# Designing a minibinder against signal peptidase I

The target is signal peptidase I from Candidatus Roizmanbacteria, possibly a single domain of it.

Target sequence: MLGFISAFIIASSSMRPSLFKGDVVFTCPTRYVKSGDIITFKRQDTIVTHRALETARTIITKGDANGTPDQVHISKQDVIGKVCFVLPFGRMFHIFFTSA

Starting binder: DDDGLVARPLPPARERAAERIARLIMELRRLGVSDDEIRDAQVAAYRSGGDFLANTRRYLEELYRRHRAAQ

A model of the two together, with the target as the first chain:
Amino acid sequence: MLGFISAFIIASSSMRPSLFKGDVVFTCPTRYVKSGDIITFKRQDTIVTHRALETARTIITKGDANGTPDQVHISKQDVIGKVCFVLPFGRMFHIFFTSA
Amino acid sequence: DDDGLVARPLPPARERAAERIARLIMELRRLGVSDDEIRDAQVAAYRSGGDFLANTRRYLEELYRRHRAAQ
Repeated sequence: MLGFISAFIIASSSMRPSLFKGDVVFTCPTRYVKSGDIITFKRQDTIVTHRALETARTIITKGDANGTPDQVHISKQDVIGKVCFVLPFGRMFHIFFTSA
Repeated sequence: DDDGLVARPLPPARERAAERIARLIMELRRLGVSDDEIRDAQVAAYRSGGDFLANTRRYLEELYRRHRAAQ
């Protein structure tokens, strides 16, 4: 039914507490990004998963754990997709090892 | 963290396996299976060792069969 564009493993803590290192995120097709969506996008030679704050002609993004929005704004063409599903493998590891 | 960063693409074979798992979870939700039951199956797959993605698919397929049979 729904087709994922691709899956990514989270490699940073910038989206804590929403996403943990080691989580696997799945992106769904979207050309319509709303404020509050978590998106995976291209930024130069890297792939980033951050939250969309403003979605006008450009998109302003921010990591949930970061103090300030990302300085480089992106265009809609940079968006790989909207995170529509998470396998919380990193979160499970963190919870089990820090609470035991 | 310090990378500002970065999601990494899964290798193609692992990406395909993960996609099948995601589609299976979406189907389980459509059947009314709770997120707690789905999480419990994922935890069981993790604890069984071996090929994590293959085991996750197997445990979720069994969960699917149980719920379909109960319909």

All structures and effects on binding described here are computed predictions, not measurements.

1. What happens when the starting binder takes both A7L and R23D? Its strand residue A7 rests against target F8 and makes a backbone hydrogen bond with target I47, while R23, in the first helix, only grazes target L2. Predicted binding is weaker, and the starting design remains the parent, the best design so far. The variant has no reliably modelled position on the target. Leucine may crowd the strand pairing, but the charge reversal could also contribute.

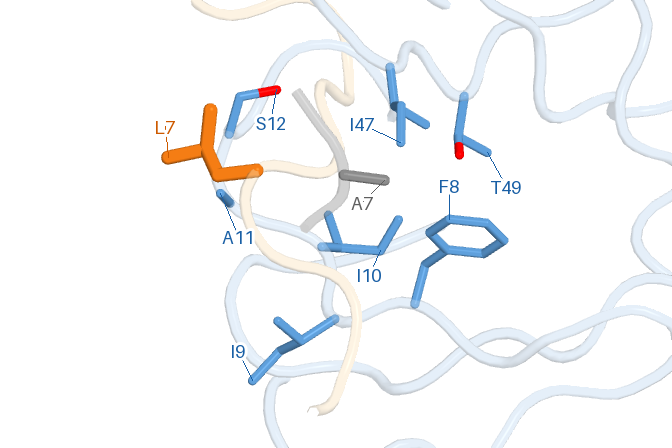
A7L overlaid on the parent's pose near target F8 and I47, with the old side chain gray, the new one orange and target residues blue. Only one of the repeated predictions is pictured each time, with dashes for its possible hydrogen bonds; a bond that most other predictions lack is treated as absent in the text.

2. What about A7I alone, at the same alanine beside target F8 and I47? Predicted affinity decreases, and no dependable complex emerges. Isoleucine generally suits strands, so the likelier problem is its size: this position may have room for little more than a methyl group.

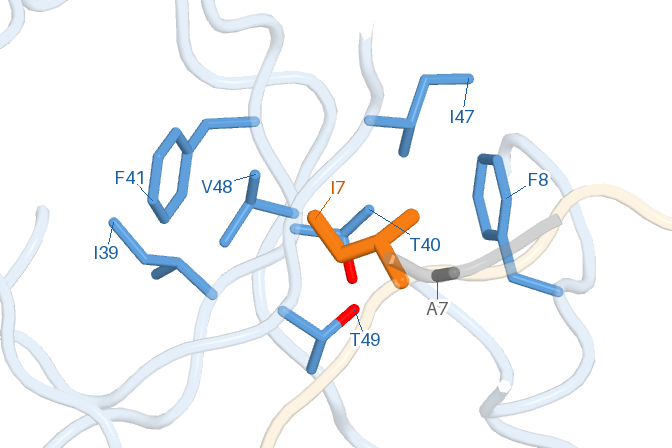
A7I overlaid on the parent's pose, near target F8, I47 and T49.

3. How does the binder respond to V6E with A18S? Loop residue V6 forms a backbone hydrogen bond with target A11, and A18, in the first helix, sits against target F26. The variant is predicted to bind more tightly and becomes the parent. E6 keeps the backbone bond, adds hydrogen bonds to target S12 and S14, and lies against target V48, while S18 still meets F26. A longer, polar side chain reaching the serines is a plausible explanation, although this pair does not separate the two replacements.

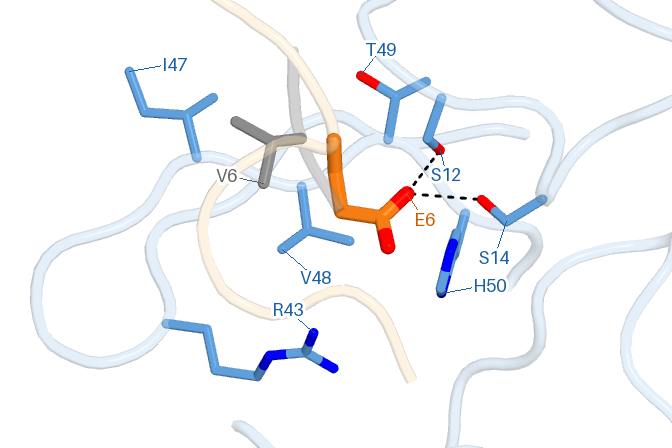
V6E near target S12, S14, R43 and V48.

4. What does E19D do? Binder E19 lies in the first helix, against target F4 and F26. There is a large predicted loss, and the binder's placement becomes uncertain. Aspartate keeps the charge but is a methylene shorter and less suited to helices, which suggests that the aromatic rings need glutamate's length.

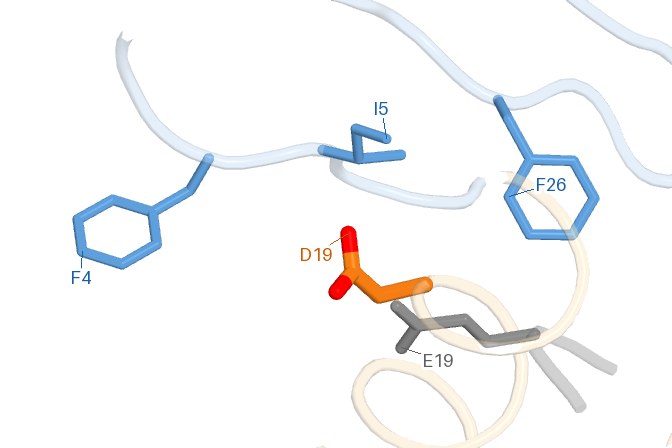
E19D near target F4, I5 and F26.

5. And if the same contact with target F4 and F26 is changed by E19N? Predicted binding is reduced, though less severely than with aspartate. N19 only brushes the two rings. Both short side chains fall behind the parent, charged or not, so reach probably matters here.

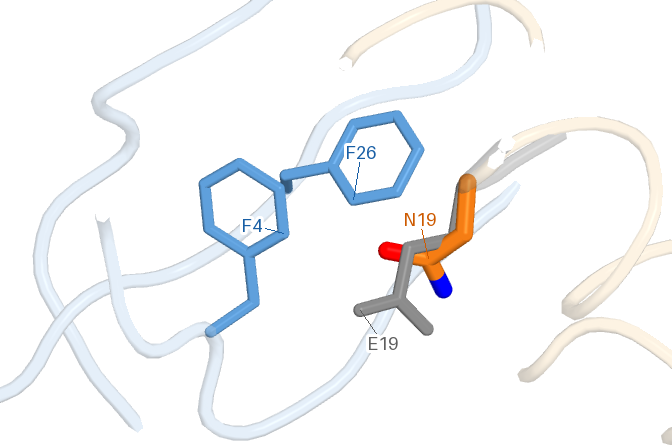
E19N near target F4 and F26.

6. What follows from R23F, at a position in the binder's first helix with no consistent target contact in the parent? Predicted binding is much weaker, with no trustworthy model of the complex. The contacts do not explain this, and E6 and S18 remain the only replacements carried forward.

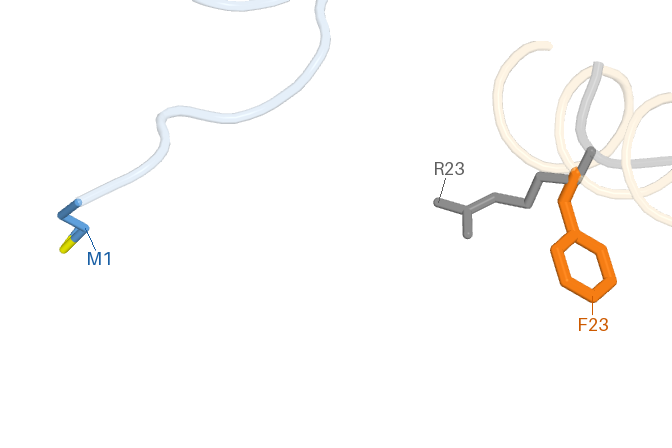
R23F near target M1.

7. How do A22G and R29Y fare together? Both are in the binder's first helix, where A22 nestles against target F26 and F85, and R29 lightly touches F85. Predicted affinity falls sharply, and the binder finds no well-defined position. Glycine removes a contacting methyl group and tends to loosen helices, which could account for the loss, but the tyrosine may share responsibility.

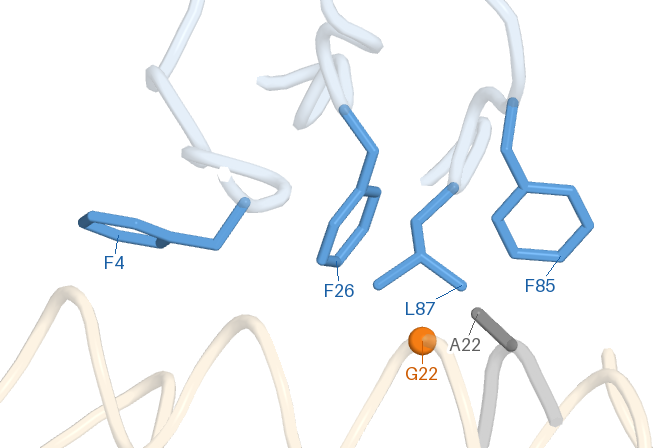
A22G among target F4, F26, F85 and L87.

8. What is the effect of E6Q, which takes the charge off the binder residue bonded to target A11, S12 and S14 and resting on V48? Predicted binding is essentially unchanged, so the parent keeps E6. Q6 preserves those contacts and adds a backbone hydrogen bond with target I47. Length and hydrogen bonding appear to count for more than negative charge at this position.

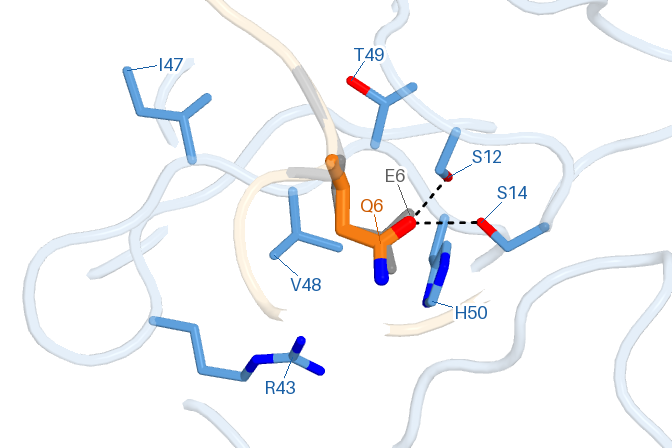
E6Q near target S12, S14, I47 and V48.

9. What does A22Y do where the binder's alanine meets target F26 and F85? The variant is predicted to bind far more weakly and cannot be placed with confidence. Tyrosine probably cannot fit where the helix lies so close to the target's rings. Taken with the glycine variant, this suggests that alanine is about the right size.

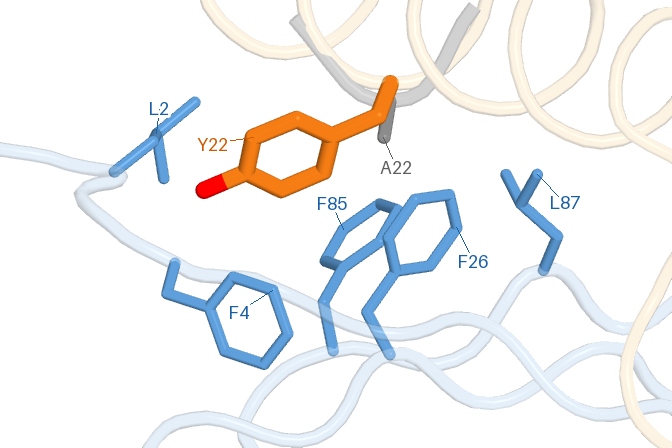
A22Y among target F4, F26, F85 and L87.

10. What comes of pairing D2N with I25M? Binder D2 is a loop residue without a lasting target contact, and I25, in the first helix, leans on target F85. The result is a predicted loss. N2 likewise makes no lasting contact, and M25 still reaches F85. Binder R29 now meets F85 as well, but binder I21 loses target L87. The flexible methionine may shift how the helix sits, though its effect is not isolated.

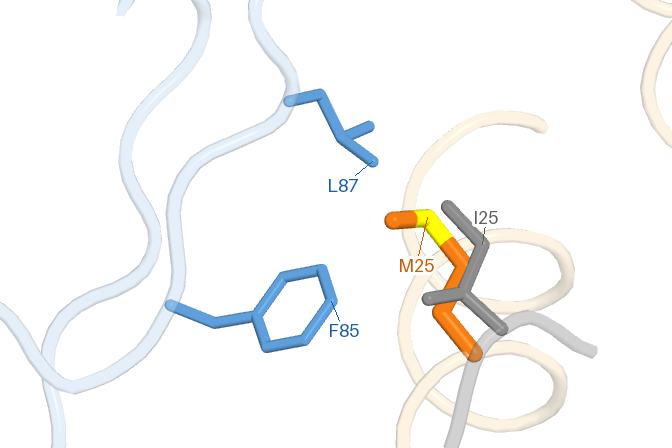
I25M near target F85 and L87.

11. How does R47F affect the second helix, where binder R47 lies against target F96? Predicted binding is weaker. F47 touches the same residue, so the contacts offer no clear cause. Setting one aromatic ring beside another does not guarantee a predicted gain.

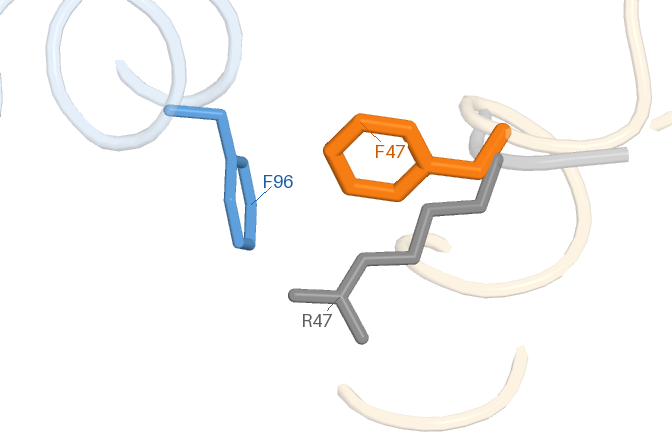
R47F beside target F96.

12. What happens with D1N and P9M? The binder's terminal D1 has no persistent target contact in this parent, while P9, in the strand, fits against target F8 and I47. Predicted binding is greatly reduced, and the modelled arrangement is unreliable. The proline is the likelier cause because it sits in the interface, but this variant alone cannot establish that.

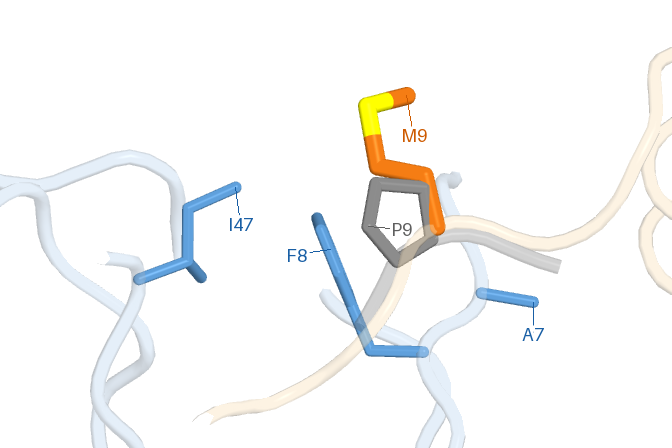
P9M near target A7, F8 and I47.

13. What about P9G by itself, at that same contact with target F8 and I47? Again there is a large predicted loss and no credible bound arrangement, so changing this proline is enough to do the damage. Its ring offers a compact nonpolar surface and restrains the backbone, a combination that neither glycine nor methionine supplies.

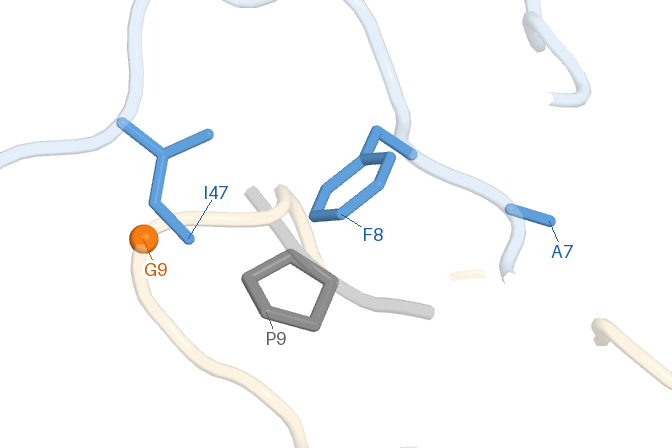
P9G overlaid on the parent's pose, near target A7, F8 and I47.

14. What is the result of I21M with F52W? Binder I21, in the first helix, contacts target L87, and F52, in the third, contacts target F89 and M92. Predicted affinity decreases, and the binder's position is left in doubt. Both replacements stay hydrophobic but change shape, so a poorer fit at either site could be responsible.

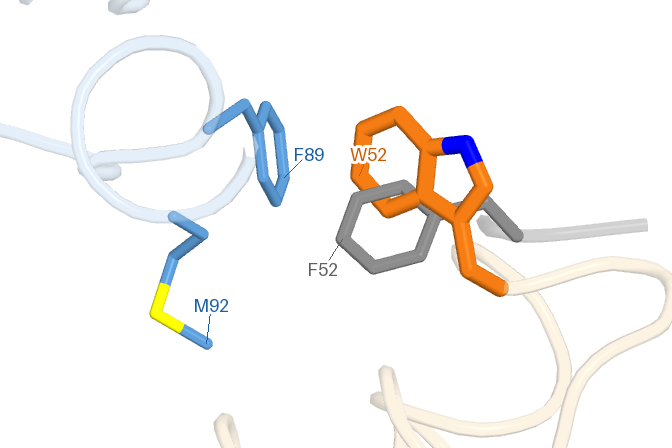
F52W near target F89 and M92.

15. How does Q42M change the second helix, where binder Q42 touches target M92? Predicted binding is improved, and this variant becomes the parent. M42 settles against target F89 and F93. Elsewhere, binder R14 gains target F97, binder I21 gains F89 and binder R39 gains M92, while binder V43 loses F96. Exchanging a polar amide for a nonpolar side chain of similar length probably suits this aromatic surface, and the wider changes suggest that the interface resettles around it.

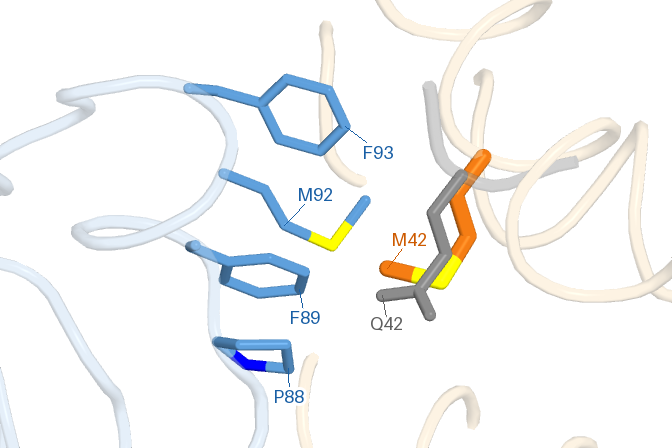
Q42M near target F89, M92 and F93.

16. What does S18A, a return to the starting residue, do? In the parent, binder S18 makes only glancing contact with target V24, F26 and L87. Predicted affinity increases, and A18 joins E6 and M42 in the new parent. The alanine just skims F26 and L87, and binder I21 loses target F89, so added contact does not explain the gain. Alanine may stabilize the helix and suit these nonpolar neighbors better than a hydroxyl group does. This also suggests that V6E drove the predicted gain in variant 3.

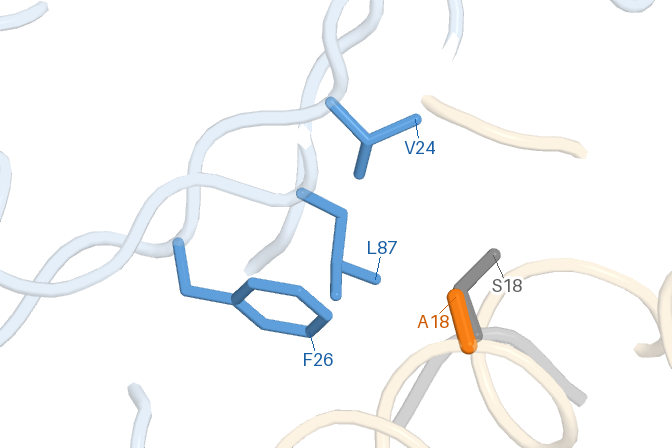
S18A near target V24, F26 and L87.

17. What is the effect of R14A in the first helix, where the binder's arginine lies along target F97? Predicted binding is much weaker. A14 makes no stable target contact. Binder P11 also loses target S99, R39 loses M92 and M42 loses F93. New contacts, from binder M42 to target M92 and from binder Y46 and R47 to target F96, evidently do not compensate. The long arginine may help hold the target's C-terminal segment in place.

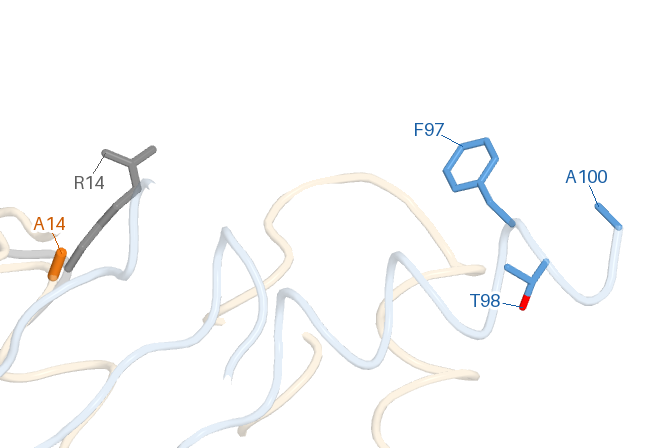
R14A near target F97, T98 and A100.

18. How do E19R and V43E behave together? Binder E19 rests on target F4 and F26, and V43, in the second helix, on target F93. Predicted binding stays about the same, and the parent is retained. R19 keeps both ring contacts and adds hydrogen bonds to the backbone of target F4 and I5, while E43 still meets F93. However, binder E6 loses its contacts with target S12, S14 and V48. Gains and losses may cancel, but the result fits the idea that position 19 needs length more than a particular charge.

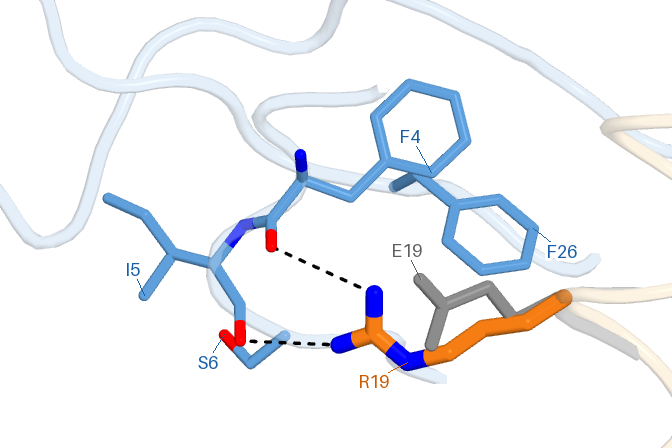
E19R near target F4, I5, S6 and F26.

The best design overall is variant 16, which differs from the start only by V6E and Q42M. It is predicted to bind much more tightly than the starting binder, and its interface is modelled with confidence.

Final binder: DDDGLEARPLPPARERAAERIARLIMELRRLGVSDDEIRDAMVAAYRSGGDFLANTRRYLEELYRRHRAAQ

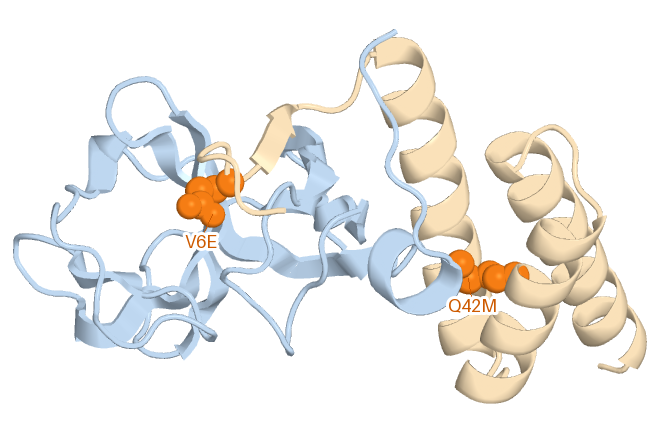
The final complex, with the target pale blue, the binder pale orange and the side chains that differ from the start shown as orange spheres.

What does this target want from a binder? The predictions favor an extended segment, binder residues 6 to 10, that makes backbone hydrogen bonds with target A7, I9, A11 and I47. Position 6 suits a long polar side chain that reaches target S12 and S14. Glutamate there also forms a salt bridge with target R43 in the final model, although glutamine did about as well when tested. Position 7 favors a small alanine, and position 9 a proline against target F8 and I47.

Along the binder's first helix, the predictions favor alanine at 18 and 22 and a long side chain at 19, facing the patch formed by target F4, F26, F85 and L87. I21 and I25 complete that contact and are worth keeping, though each was changed only as part of a pair. R14 is favored against target F97. On the target's aromatic stretch around F89 and F93, the models prefer nonpolar methionine to glutamine at binder position 42, with V43, Y46, F52 and L53 covering the same surface.

The predictions argue against bulk at binder positions 7 and 22, short side chains at 14 and 19, serine at 18 and loss of the proline at 9. They also disfavor phenylalanine in place of binder R23 or R47, so even on this hydrophobic target, a nonpolar side chain seems to help only where it fits.